Nanobody variants against a bacterial SnoaL-like protein

The target is a bacterial SnoaL-like domain-containing protein: MTNATVLEDLFDRWERVWHEGAFDLVESCVAPSYVRHDEMGDRTVAREDYAAELSRLRQARPDIRIIVYDHSFEGDRAWFRFTMKWTDLESSEVRTRAGLQSYRTEAGRLAETWVIMQPVGSAWSDTVAQASWTGRAPGR

The starting nanobody, numbered sequentially along its chain, is: EVQLVESGGGLVQPGRSLTLSCAASGFTVSTYAMGWYRQAPGKQRELVAAIYKESITYADSVKGRFTISRDNAKNSIYLQMNSLRPEDTALYYCAAMGFFTFDKYWGQGTQVTVSS

Co-folded model of the target and the binder:
């Protein structure tokens, strides 16, 4: 199994967790300890806490989508250029936020990430997105 | 409705200490990445300290002098500032960011002025 195939399978599963709420897949997606780097600094998070945070996000934004325009896999590393899109439940306004994110994986699981996001209201100007995070057709 | 209210700023002499407080309402501080930022006149706003669960980050310029803490019962965070220097003079803001949500909430700020 190539490293590219391992990452494709990983991110297909991780997309289902985010978009379908398939939380039974979290253990196969996220290392027991996960490190996040973003504008609030560096955080080490237990896998269970990471899953709880994502569950909370999905309850608050049940229609959230992460729309990927480009990705690249190399060895145990991945990067994505994406726009998050959701409806604010109180105002009913569609909100977006553009970002870049890279990952380090260990044993086929997410281990560390670096995130840069533009302010709320931002979006990449692309007219065409990938069919899925990995470019592979969903549900196959 | 999210609100962050800072207090504890003031005028102090170099070498003295201050404690800043940030009371949060509309969300639980233990579920957010919480932090202190500062902005001196003519400068960009910069992260001073942040806390999430057991993870704490400090700017290099304040390491060893400043301590961030969280009191979940009071839904508050604090910044203990020791050995204050004139270059610590700034408007200090409390900030909150959800783990995956990049909406960021700000307080109105509290002024800290370090001058003899």

Every structure and outcome here is a computational prediction, and none has been checked in the lab.

The first design replaces F with H at position 102, in the binder's CDR3 loop, where the phenylalanine rests against target residues M84, R97 and M117. Computed binding goes up sharply, and H102 is carried forward. The histidine hydrogen bonds to the target's R36 and D38 and lies against D38, V115 and M117, while its backbone bonds to R97. Binder D103 also gains a salt bridge to R97. The likely lesson is that this partly polar site rewards a ring that can form hydrogen bonds as well as fill space.

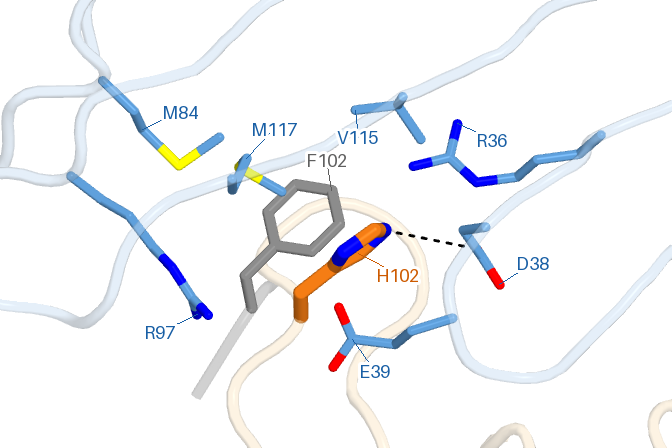
F to H at position 102, with the old side chain in gray, the new one in orange, and target residues including R36, D38 and M117 in blue. The close-ups each come from a single predicted structure, whose polar contacts are dashed; the description keeps to bonds found in a majority of the models.

Next comes F to L at position 99, whose ring touches target R36, V45, Y50 and E53. Predicted affinity is about the same, so F99 stays. Leucine reaches the same residues and keeps the backbone hydrogen bond to R36, although binder Y52 loses its hold on E53. An aromatic ring seems unnecessary here.

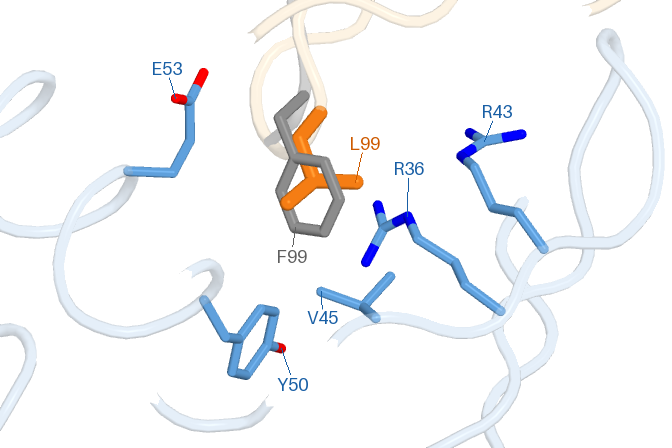
F to L at position 99, beside target R36, V45, Y50 and E53.

In CDR2, one design combines Y to Q at position 52, S to D at position 55 and T to E at position 57. Y52 lies against target R43, V45 and E53 and hydrogen bonds to E53, while S55 and T57 bond to the target backbone at T44 and D42, respectively. The predicted effect is strongly negative, and no reliable binding arrangement emerges. Losing the ring and adding acids near D42 could both hurt, but their effects cannot be separated.

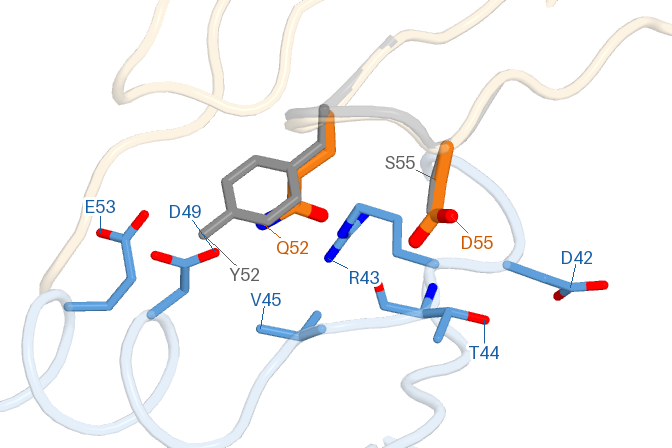
Y to Q at position 52 and S to D at position 55, overlaid on the earlier pose near target R43, T44, V45 and E53.

T to E at position 101 changes a CDR3 residue that touches target R61 and hydrogen bonds through its backbone to R97. This design badly underperforms the best design so far in silico. It cannot be placed on the target with confidence, so contacts offer no explanation. Nearby arginines are apparently not enough to make an acid welcome.

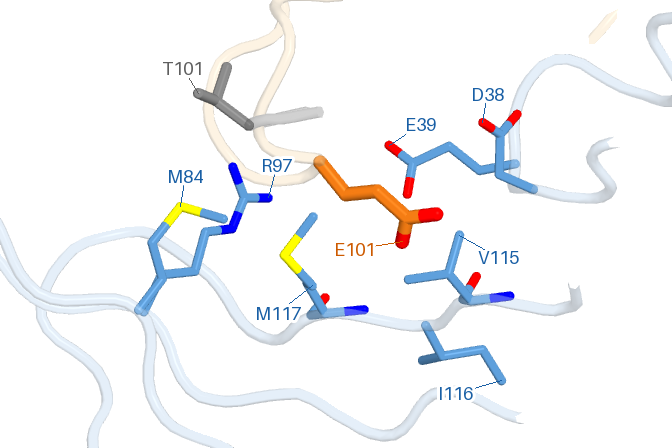
T to E at position 101, overlaid on the earlier pose near target D38, E39 and R97.

Back in CDR2, T to N at position 57 alters a residue that sits against target G41 and bonds to the backbone of D42. Computed binding holds level, and T57 remains. Asparagine gives up the G41 contact but keeps the hydrogen bond, which may be the more important job.

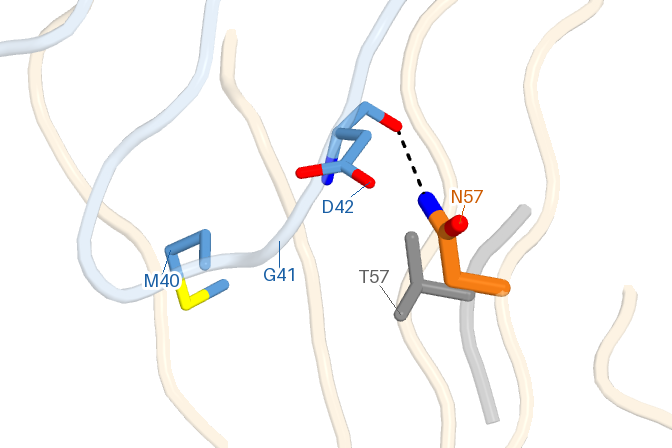
T to N at position 57, beside target M40, G41 and D42.

The next replacement is D to W at position 103, where aspartate forms salt bridges with target R61 and R97. Predicted affinity is much lower, and the complex has no dependable geometry. A bulky, neutral tryptophan cannot make either charge pair, which plausibly accounts for the loss.

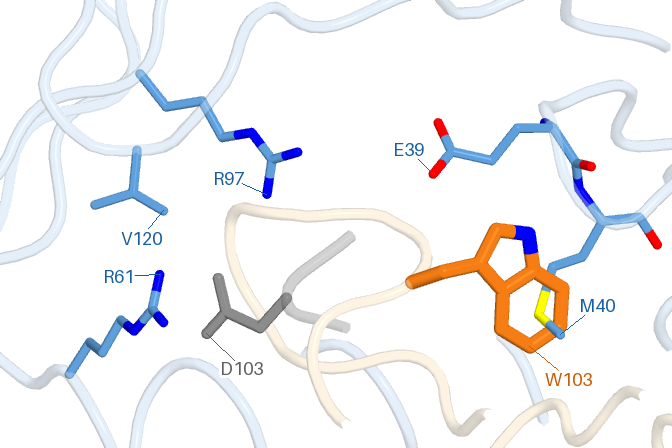
D to W at position 103, overlaid on the earlier pose near target R61 and R97.

F to I at position 99 revisits the ring that meets target R36, V45, Y50 and E53. The predicted effect is neutral, and F99 is retained. Isoleucine keeps the backbone bond to R36 but nestles only against E53, while binder K104 picks up target M40. Extensive side-chain contact at position 99 appears dispensable.

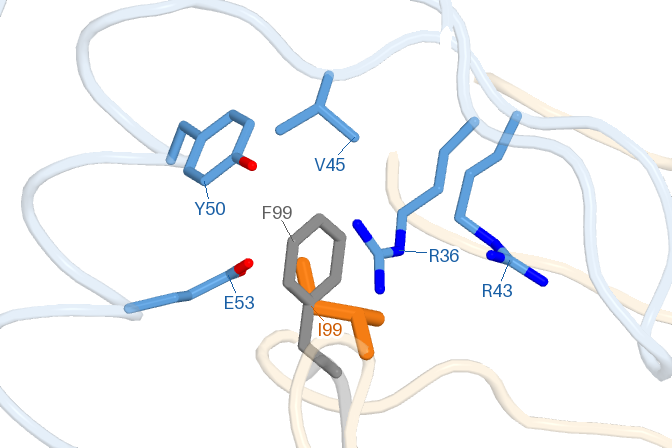
F to I at position 99, with target R36, V45, Y50 and E53.

In CDR1, A to V at position 33 enlarges a side chain that touches target M40. Computed binding goes up, and this becomes the best design so far. Valine keeps M40 and also reaches target R43, so its extra methyl groups probably fill spare room between the two.

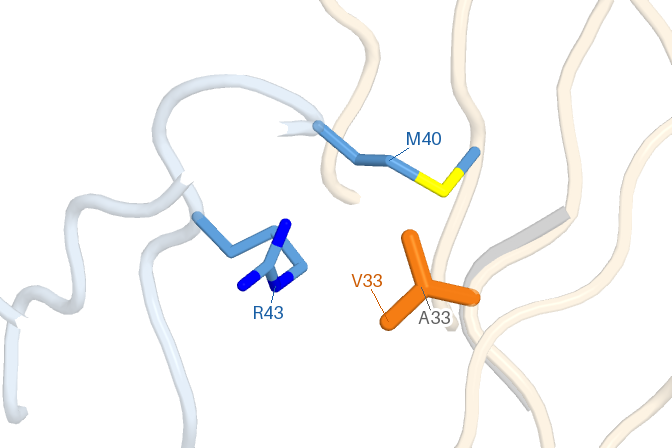
A to V at position 33, next to target M40 and R43.

With V33 in place, T to N at position 57 comes up again, the threonine now making just its hydrogen bond to the backbone of target D42. Predicted affinity is essentially unchanged, and T57 stays. Asparagine makes the same bond, suggesting that either small polar residue can serve.

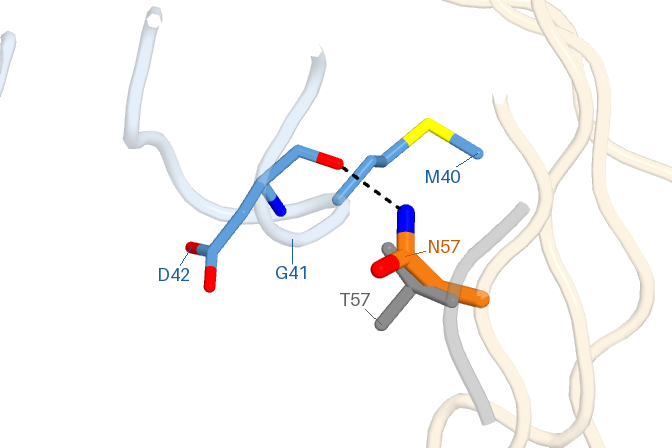
T to N at position 57 in the V33 design, near target M40, G41 and D42.

Another design combines A to V at position 95, M to Y at position 97 and H to I at position 102. A95 only grazes target M40, M97 lies against E39 and M40, and H102 hydrogen bonds to R36 and D38. Computed binding drops steeply. V95 now touches M40 and Y97 bonds to E39, but I102 moves over to target L57, M84 and W86, and binder D103 loses its salt bridge to target R97. The missing histidine bonds are a reasonable suspect, though no single replacement can be blamed.

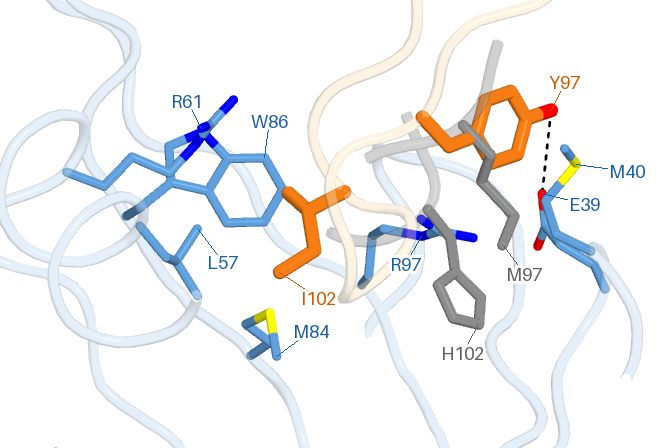
H to I at position 102 and M to Y at position 97, with target E39, M40, L57, M84 and W86.

T to N at position 57 and F to L at position 99 then appear together with F to L at position 100. T57 bonds to the backbone of target D42, F99 touches R36, V45, Y50 and E53, and F100 sits among the helical residues W18, Y50, E53, L54 and L57. The combination outperforms the best design so far in silico, and all three replacements are kept.

L100 retains the ring's neighbors, and N57 and L99 preserve the hydrogen bonds at their positions. N57 also touches target G41 and binder T101 gains target L57, while binder Y52 and K53 let go of target E53 and D49. Leucine may fit the largely hydrophobic helical patch more comfortably. The other two replacements are neutral alone, but L100 is never tested separately, so the gain belongs to the set.

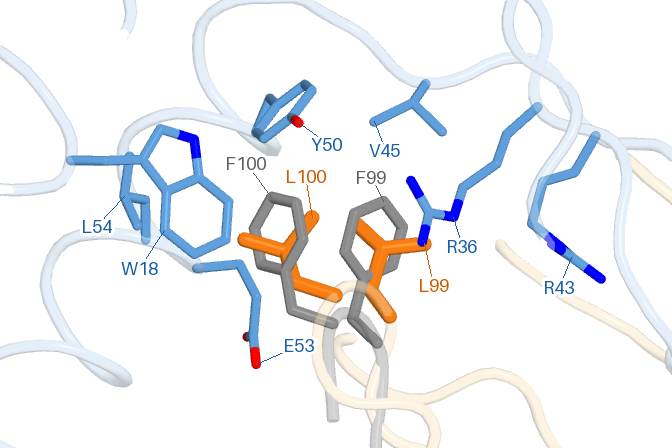
F to L at positions 100 and 99, among target W18, V45, Y50, E53 and L54.

The next design brings G to M at position 35, A to L at position 50 and L to R at position 99. G35 brushes target M40, A50 rests on it, and L99 contacts V45 and E53. Predicted affinity is far lower, with no trustworthy placement on the target. Larger side chains may crowd M40, and arginine may be repelled by target R36, but neither idea is tested alone.

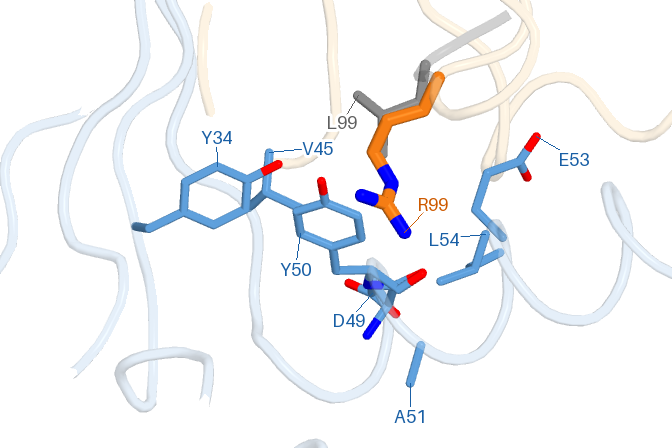
L to R at position 99, overlaid on the earlier pose near target V45, Y50 and E53.

T to R at position 31 is grouped with G to Y at position 35 and L to R at position 100. T31 lies at the fringe of target E53 and R56, G35 just reaches M40, and L100 occupies the patch around W18. The predicted effect is large and negative, and the binding geometry is uncertain. A charge in that oily patch or a ring crowding M40 could be responsible, as could R31 approaching target R56.

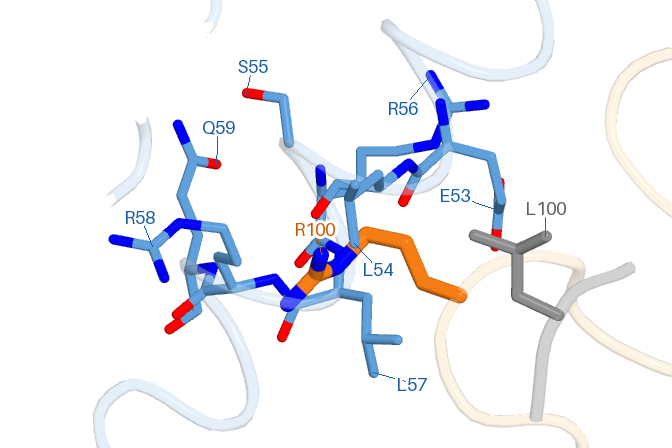
L to R at position 100, overlaid on the earlier pose near target E53, L54 and L57.

Then come K to N at position 53, S to H at position 55 and H to D at position 102. K53 has only marginal contact with target D49, S55 touches R43 and bonds to the T44 backbone, and H102 now bonds to R36, D38 and E39. In silico, this design underperforms by a wide margin and yields no convincing complex. Aspartate beside the target's D38 and E39 would likely be repelled, although the CDR2 replacements may contribute.

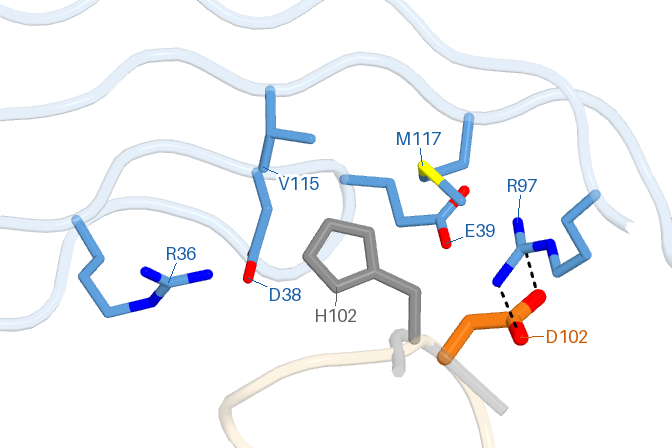
H to D at position 102, with target R36, D38, E39 and R97.

T to D at position 31 puts an acid where threonine skims target E53 and R56. Computed binding hardly moves, so T31 stays. The aspartate does form a salt bridge with R56, but at the interface's edge, competition from water may leave such a pair with little net value.

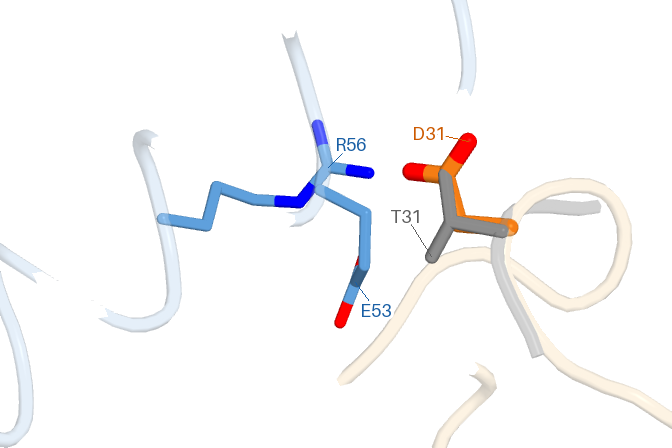
T to D at position 31, beside target E53 and R56.

M to L at position 97 swaps one hydrophobic residue for another against target E39 and M40. Predicted affinity is much lower. Leucine keeps both neighbors and adds target D38, but binder H102 loses its contact with D38 and its hydrogen bonds to R36 and D38. The branched side chain probably disturbs a histidine network that flexible methionine accommodates.

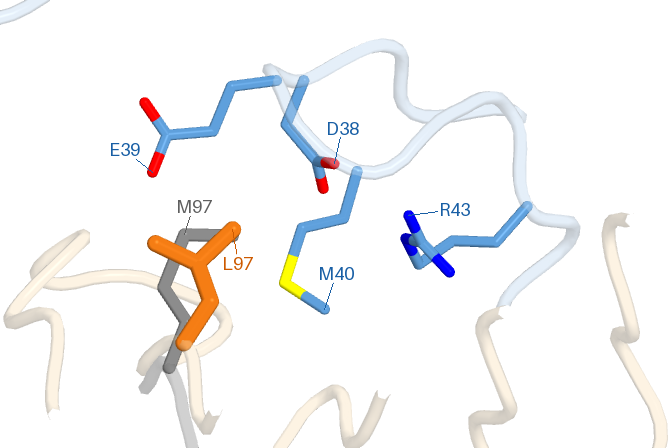
M to L at position 97, near target D38, E39, M40 and R43.

The best design overall carries V33, N57, L99, L100 and H102, with a confidently modelled interface and computed binding far above the start. Its sequence is: EVQLVESGGGLVQPGRSLTLSCAASGFTVSTYVMGWYRQAPGKQRELVAAIYKESINYADSVKGRFTISRDNAKNSIYLQMNSLRPEDTALYYCAAMGLLTHDKYWGQGTQVTVSS

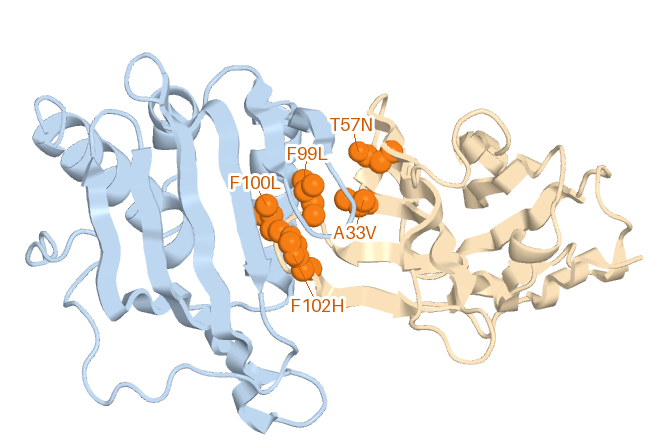
The final complex, with the target in pale blue, the binder in pale orange, and side chains that differ from the start as orange spheres.

Against this target, the predictions favor an interface centered on CDR3. The clearest preference is histidine at position 102, hydrogen bonding to target R36, D38 and E39, with methionine at binder position 97 alongside. Aspartate at 103 pairs with target R61 and R97, and threonine suits 101. Position 100 favors a hydrophobic residue for the helical patch, leucine in the best design, while 99 accepts F, L or I. Outside CDR3, valine at 33 fits against target M40 and R43, tyrosine at 52 covers R43 and V45, and small, neutral polar residues at 55 and 57 bond to the target backbone.

The predictions argue against glutamate at 101, tryptophan at 103 and leucine at 97. With less certainty, because the replacements come in groups, they also discourage bulk at 35 and 50, arginine at 99 or 100, acids at 55 and 57, and isoleucine or aspartate in place of H102.